# Nanobody swaps against a tape measure protein

The target is the tape measure protein from unclassified Caudoviricetes.

Target sequence: MKVVKVVINVASTLFDLSDKALEKYSKLSGIPEYYLDARRISRHCPHLVRIVEEMGVEADTEDTALVIEEVKGDRYHILSTKEGVEYVITPEIVENIKWVRAI

Starting nanobody, numbered sequentially along its chain: QVQLQESGGGLVQAGGSLRLSCAASGITYPTLGTAWYRQTPGKQRERIAIIALYGSTYYVDSVKGRFTISRDDAKNTMYLQMNSLIPEDTAVYYCNLDLFINLRPEEFWGRGTQVTVSS

A model of the two together, with the target as the first chain:
């Protein structure tokens, strides 16, 4: 079964990366830093995952709390509360709801 | 109806340990994540520990290394193991549960349990 590492923010703020993390992403990806927007980086990007694993808290801004969730399968979606706390889900969460049969 | 019940609070000497439990009932929707908060009088609730759907944890610096969040999905119960307690840990502790309802997170809260750490 394929496992995908997904970077999320579990603090009550919008997803973001520290300046040091963005600089490292620029070097790894070859994309100049001024073109980068942390919120547009794929959350399963190997460079992003590596940065968060290696830098730990140095990848955080003052306000974020970045963690890596390991999901099984090849698809995911990121939910956010109104305060910005994120959860990663997969299609099986929809399969776990209870359907009421009308007929 | 979803109900959360904290237990395990009380009075403990500095350096001691407590284990808080949060038993959930009425859960008919998938769980997204669980967290412990604490609140001292006159301050806003502070999120101190979270465990996400696939097991990733986060702790605020003031409790990191001393507190451990865990869950037992079979019992619908979340725990907070609190070691090396200090008087500054004195607070009302709340459990929080987010469920996946109508394609979005919906938060639920317990009543809280008092933890008092004497010097």
């Amino acid at each position: 079964m394929k496992v995908v590492k997904v970077v999320i923010n579990v603090a009550s703020t919008l997803f973001d990366l520290s300046d040091k993390a963005l600089e490292k992403y620029s070097k790894l990806s070859g994309i100049p830093e001024y073109y980068l927007d942390a919120r547009r980086i794929s959350r399963h990007c190997p460079h992003l995952v590596r940065i968060v694993e290696e830098m730990g808290v140095e990848a955080d801004t003052e306000d974020t709390a970045l963690v890596i969730e390991e999901v099984k399968g090849d698809r995911y979606h990121i939910l956010s509360t109104k305060e910005g706390v994120e959860y990663v889900i997969t299609p099986e969460i929809v399969e776990n709801i209870k359907w009421v049969r009308a007929i | 109806q979803v109900q959360l019940q904290e237990s395990g609070g009380g009075l403990v000497q500095a350096g001691g340990s407590l284990r808080l439990s949060c038993a959930a009932s009425g859960i008919t929707y998938p769980t997204l994540g669980t967290a412990w908060y604490r609140q001292t009088p006159g301050k806003q609730r502070e999120r101190i520990a979270i465990i996400a759907l696939y097991g990733s944890t986060y702790y605020v610096d003031s409790v990191k290394g001393r507190f451990t969040i865990s869950r037992d999905d079979a019992k619908n119960t979340m725990y907070l193991q609190m070691n090396s307690l200090i008087p500054e840990d004195t607070a009302v502790y709340y459990c929080n549960l987010d469920l996946f309802i109508n394609l979005r997170p919906e938060e639920f809260w317990g009543r809280g349990t008092q933890v008092t750490v004497s010097s």

All structures and binding effects described here are computed predictions, not measurements.

## CDR3 and CDR1 near target Leu79

According to the prediction, Phe100→Tyr in CDR3 makes the binder worse at holding the target. Both rings touch target Leu79 and Ile89, but tyrosine trades Ile93 for Val94 and Ile97, while binder Leu53 picks up target Ile93. The added hydroxyl may be poorly suited to such nonpolar neighbours. The starting design remains the parent.

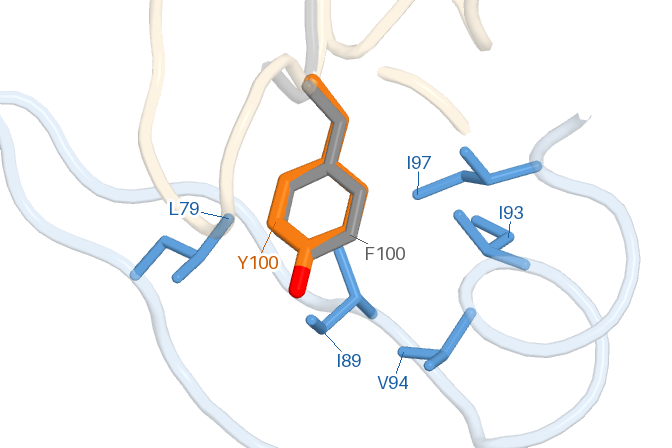
Phe100→Tyr, with the old side chain in gray, the new one in orange, and target Leu79, Ile89, Ile93, Val94 and Ile97 in blue. These views use one predicted model apiece and draw its polar contacts as dashes; the discussion ignores those that don't recur across predictions.

Leu32→Tyr in CDR1 is a large loss for predicted binding. Leucine rests against Leu79 and Tyr87 on the target's strands, whereas the tyrosine candidate cannot be placed reliably. The space probably fits a modest aliphatic group better than a long, rigid ring.

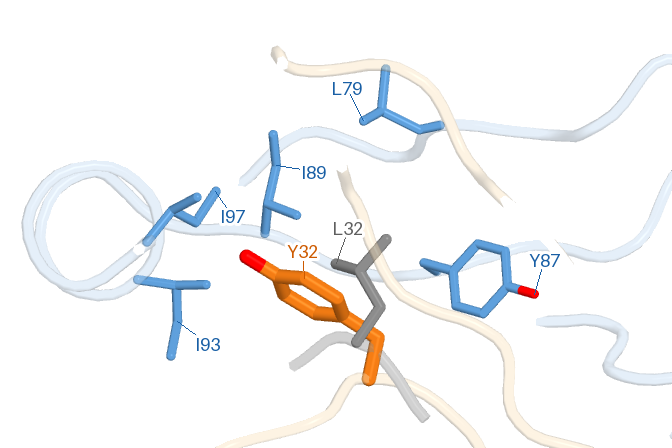
Leu32→Tyr beside target Leu79, Tyr87, Ile89, Ile93 and Ile97.

## CDR2 and CDR1 along the target's loops and strands

Carrying Tyr58→Asn in CDR2, the binder is predicted to bind better than the parent. Tyrosine touches the target's loop residues Val10 and Ala65; asparagine keeps only Val10, and binder Phe100 gains target Ile97. A smaller polar residue may let the binder settle more comfortably, though the contacts do not establish this. The candidate becomes the parent.

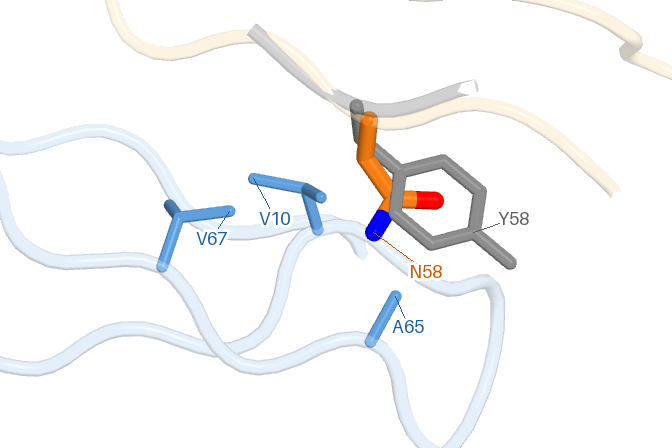
Tyr58→Asn with target Val10, Ala65 and Val67.

In the model, Gly33→Tyr in CDR1 makes the binder much worse at holding the target. Glycine only grazes target Tyr87, while the new ring reaches Thr81 and Val85. Other contacts appear too, but binder Asp98 loses its hydrogen bond to target Tyr87, and binder Leu32 and Ser56 lose their packing against target Leu79 and Glu69, respectively. Bulk here seems to displace existing interactions.

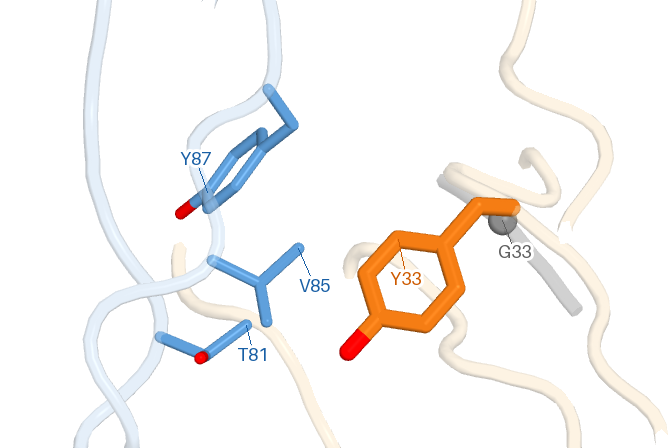
Gly33→Tyr near target Thr81, Val85 and Tyr87.

Together, Pro30→Ser and Gly33→Asn in CDR1 and Tyr54→Leu in CDR2 are a large loss for computed binding. In the parent, proline meets target Ile93, glycine brushes Tyr87, and tyrosine lies against Glu69, Val71 and Val88. The candidate has no dependable bound arrangement. Losing proline's rigidity, crowding the glycine site or removing the ring could each contribute, and their effects cannot be separated.

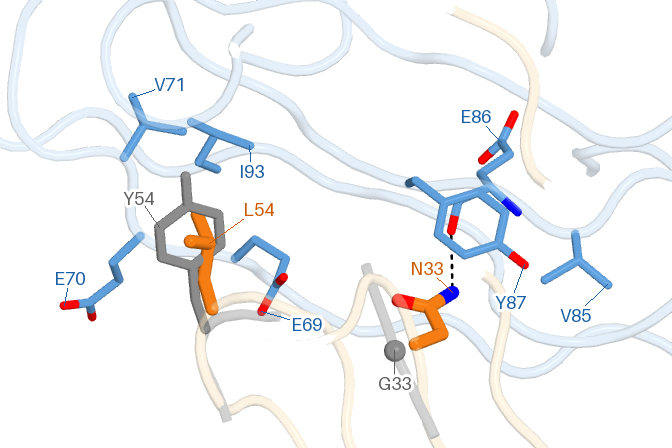
Tyr54→Leu and Gly33→Asn with target residues including Glu69, Val71, Val85 and Tyr87.

## CDR2 around target Glu69

With Tyr54→Arg, the binder is expected to bind less well than the parent. Arginine keeps the backbone hydrogen bond to target Glu69 and the packing against Glu69 and Val71. At target Val88, packing gives way to a hydrogen bond with that residue's backbone, and binder Leu53 loses its backbone bond to target Glu69. A flexible, charged chain appears to be a poor substitute for the ring, even beside an acidic residue.

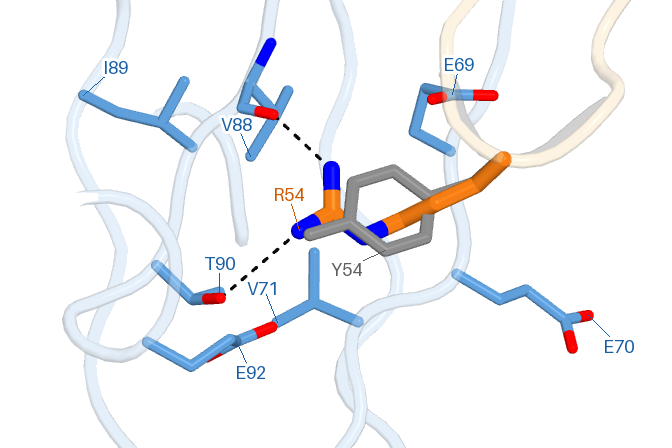
Tyr54→Arg with target residues including Glu69, Val71, Val88 and Thr90.

The prediction has Ser56→Tyr making the binder far worse at holding the target. This CDR2 serine nestles against target Val67 and Glu69, hydrogen-bonds to the backbone of Ile68, and bonds to Glu69 through both its own backbone and its side chain. With tyrosine, no trustworthy pose emerges. Its hydroxyl sits much farther from the main chain, so it probably cannot reproduce this compact network.

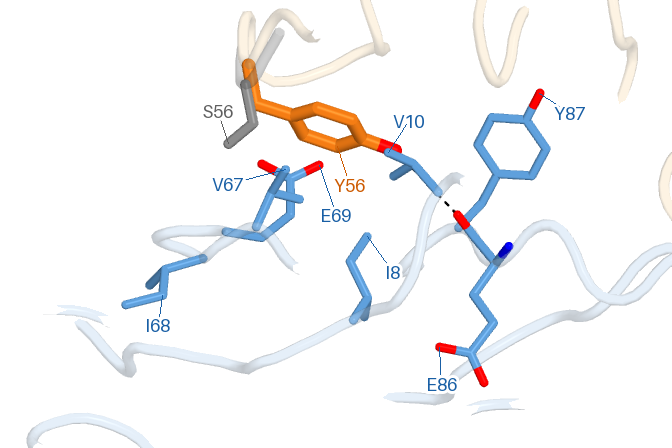
Ser56→Tyr among target residues including Val10, Val67, Ile68 and Glu69.

Tyr54→Val is a large loss for modelled binding. The parent's ring spans target Glu69, Val71 and Val88, and with valine the binder's placement becomes uncertain. A short, branched side chain likely lacks the reach to cover this surface, which would also explain why the longer arginine costs less.

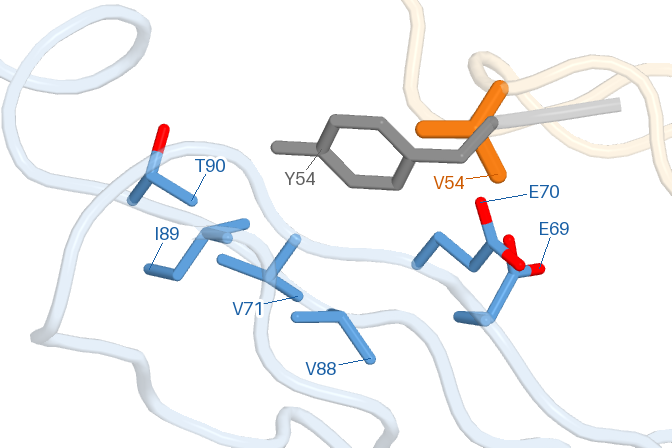
Tyr54→Val facing target residues including Glu69, Glu70, Val71 and Val88.

Carrying Leu53→Arg and Tyr54→Phe in CDR2, plus Phe100→Leu in CDR3, the binder is predicted to bind better than the parent. Arg53 keeps the backbone bond to target Glu69 and adds packing against Ile93. Phe54 retains tyrosine's contacts and adds target Glu70, suggesting that the hydroxyl is dispensable. Leu100 keeps only target Ile93, giving up Leu79, Ile89 and Ile97.

Nearby, binder Gly55 gains a backbone bond to target Glu69, while binder Ser56 loses its bond to Ile68 and its packing against Glu69. No single swap can take the credit, and all three pass into the new parent.

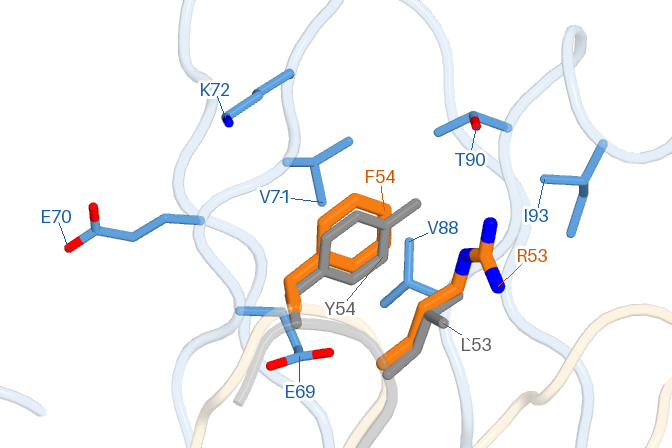
Tyr54→Phe and Leu53→Arg with target residues including Glu69, Glu70, Val71 and Ile93.

## The binder's loops around the target's Ile93 helix

By the prediction, Leu103→Ser in CDR3 leaves the binder about as good at holding the target. Leucine touches Val94 on the target helix, whereas serine only skims Leu79. The helix contact appears to contribute little. The parent keeps leucine.

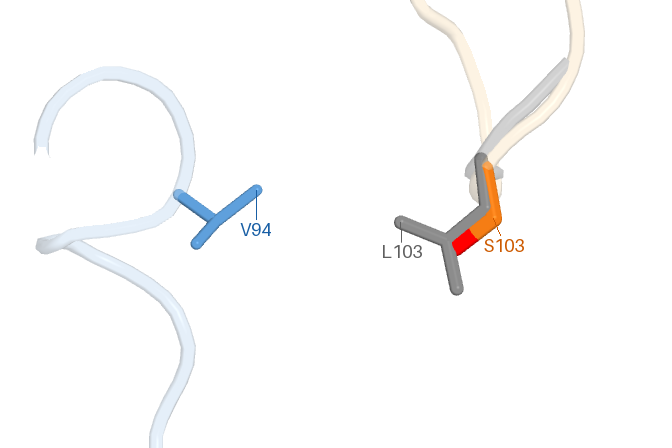
Leu103→Ser beside target Val94.

Leu100→Ile in CDR3 is a predicted loss for binding. Isoleucine keeps target Ile93 and adds Leu79 and Ile89, so the contacts alone do not explain the result. Branching next to the backbone may suit this loop less well.

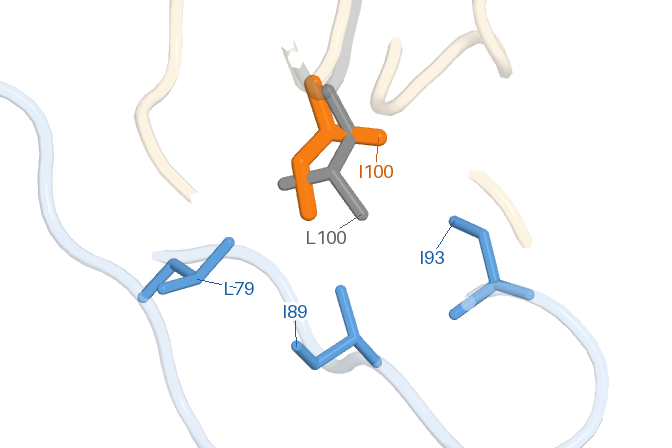
Leu100→Ile with target Leu79, Ile89 and Ile93.

With Thr31→Ile in CDR1, the binder is computed to bind better than the parent. Neither residue makes a consistent contact with the target, leaving no direct explanation. An effect on the loop's shape or internal packing is possible. Ile31 is carried forward.

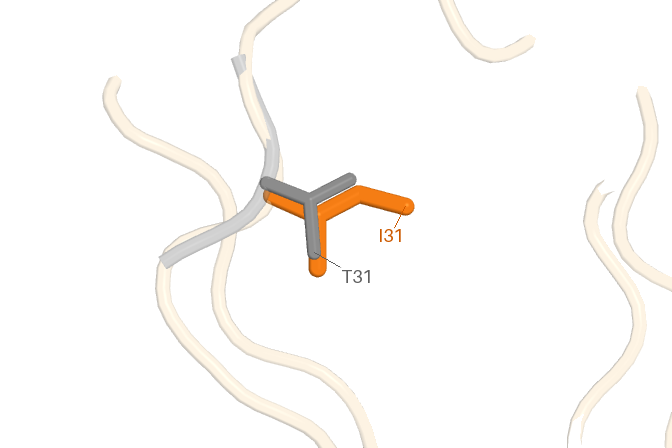
Thr31→Ile, with no target residue close enough to draw.

According to the model, Arg53→Trp in CDR2 weakens the binder's hold on the target. Tryptophan keeps the backbone bond to target Glu69 and the contact with Ile93, and also reaches Asn96. Binder Thr28, Pro30 and Phe54 gain contacts with target Lys98, Asn96 and Thr90, respectively, but binder Leu100 loses target Ile93. The bulky indole may shift the fit around the helix at a cost the added contacts do not repay.

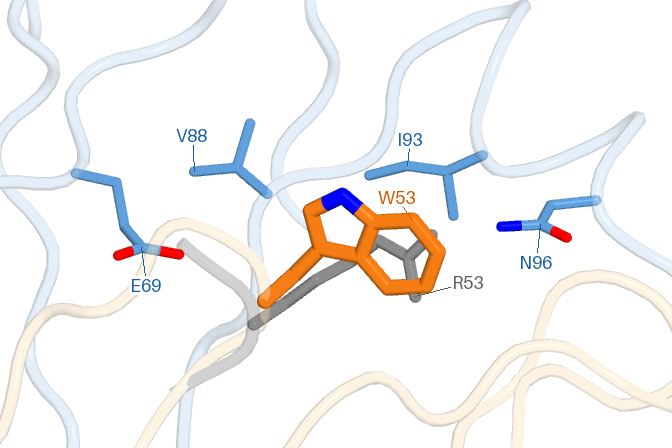
Arg53→Trp near target Glu69, Val88, Ile93 and Asn96.

Leu100→Phe, a return to the starting residue, is roughly binding-neutral in the prediction. In this parent, leucine touches target Ile93 and Ile97; phenylalanine touches Leu79, Ile89 and Ile93. Binder Leu32 regains target Leu79 as binder Phe54 loses target Glu70. The patch seems to accept either side chain, which suggests that leucine did not drive the earlier combined gain. Leu100 stays.

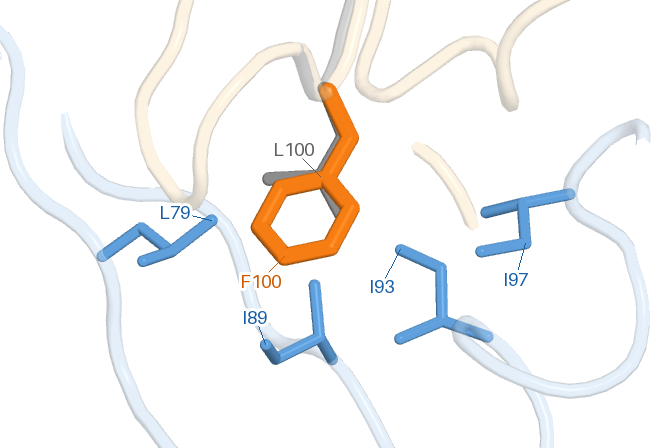
Leu100→Phe with target Leu79, Ile89, Ile93 and Ile97.

## Across the target's Glu69 and Tyr87 face

Carrying Ile50→Arg, Phe54→Trp and Ser56→Ala in CDR2, with Leu100→Arg in CDR3, the binder is expected to bind far worse than the parent. The parent's Ile50 lies against target Val10 and Tyr87, and its Leu100 against target Ile93 and Ile97. The candidate puts charges at both largely nonpolar sites, enlarges the ring beside target Val71, and removes a hydroxyl that bonds to target Glu69. It yields no reliable complex, and any of these changes could be responsible.

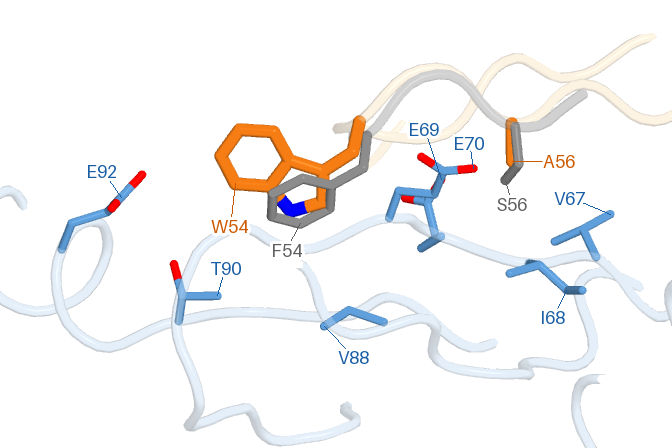
Phe54→Trp and Ser56→Ala laid onto the parent's pose, with target residues including Val67, Ile68, Glu69 and Val88.

According to the prediction, Thr34→Met in CDR1, Ala52→Val and Arg53→Tyr in CDR2, and Asp98→Asn in CDR3 together make the binder better at holding the target. Val52 sits against target Glu69 and Tyr87, which alanine hardly reaches. Tyr53 preserves arginine's contacts with target Glu69 and Ile93, and Asn98 preserves the hydrogen bond and packing with target Tyr87. Neither residue at binder position 34 steadily touches the target.

Elsewhere, binder Phe54 gains target Ile93, binder Ser56 recovers its bond to the backbone of target Ile68, binder Leu100 trades target Ile93 for Ile89, and binder Ile50 loses target Tyr87. Filling a small gap with valine or removing charges may help, but no swap is tested alone. All four are kept.

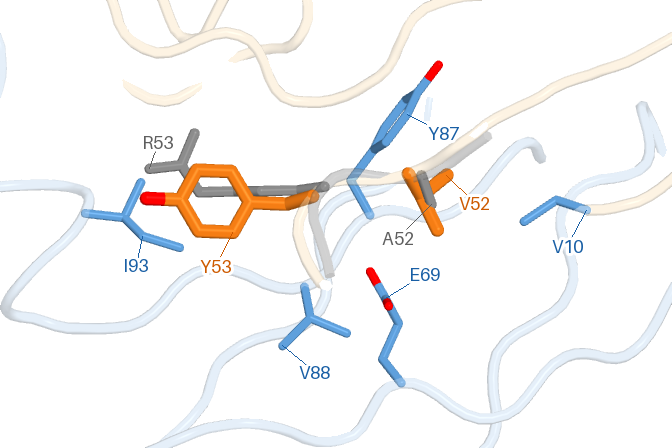
Arg53→Tyr and Ala52→Val with target Val10, Glu69, Tyr87, Val88 and Ile93.

## The whole interface

This last candidate is the best overall, with a confidently modelled interface and far better predicted binding than the start. It differs from the starting design by Thr31→Ile, Thr34→Met, Ala52→Val, Leu53→Tyr, Tyr54→Phe, Tyr58→Asn, Asp98→Asn and Phe100→Leu.

Final nanobody: QVQLQESGGGLVQAGGSLRLSCAASGITYPILGMAWYRQTPGKQRERIAIIVYFGSTNYVDSVKGRFTISRDDAKNTMYLQMNSLIPEDTAVYYCNLNLLINLRPEEFWGRGTQVTVSS

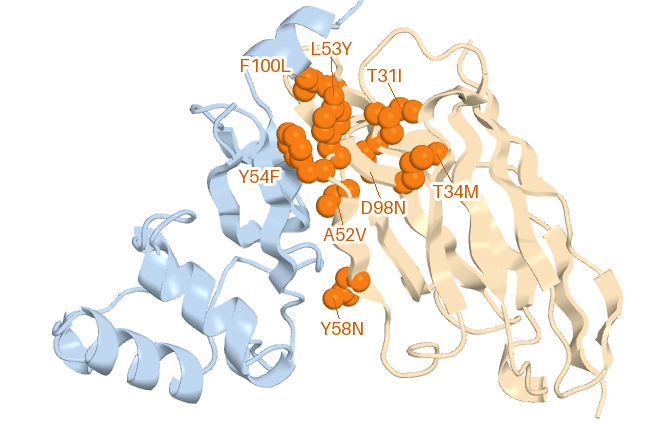
The final complex, with the target in pale blue, the binder in pale orange, and side chains that differ from the start as orange spheres.

The predictions favor a binder whose CDR2 fits closely around target Glu69, hydrogen-bonding to it through the backbone of positions 53 to 56. Position 56 suits serine, with its short reach to target Ile68 and Glu69. Position 54 suits phenylalanine or tyrosine, lying across the strand that carries target Glu69 and Val71. Val52 and Tyr53 are favored as part of a combination, while Asn58 and Ile31 each improve predicted binding as single swaps.

Around this core, the favored binder keeps Leu32 and Gly33 near target Tyr87 and offers that residue a hydrogen-bond partner at position 98. Binder Pro30 and either leucine or phenylalanine at position 100 cover the nonpolar surface on and beside the target helix, while position 103 tolerates serine. Binder Arg47 and Ile50 meet target Val10, though neither is varied alone.

The predictions disfavor tyrosine at binder positions 32, 33 and 56, valine or arginine at 54, tryptophan at 53, and tyrosine or isoleucine at 100. Several of these swaps add contacts and still lower predicted binding, so the predictions favor side chains that fit the available space and preserve the existing network over those that simply touch more of the target.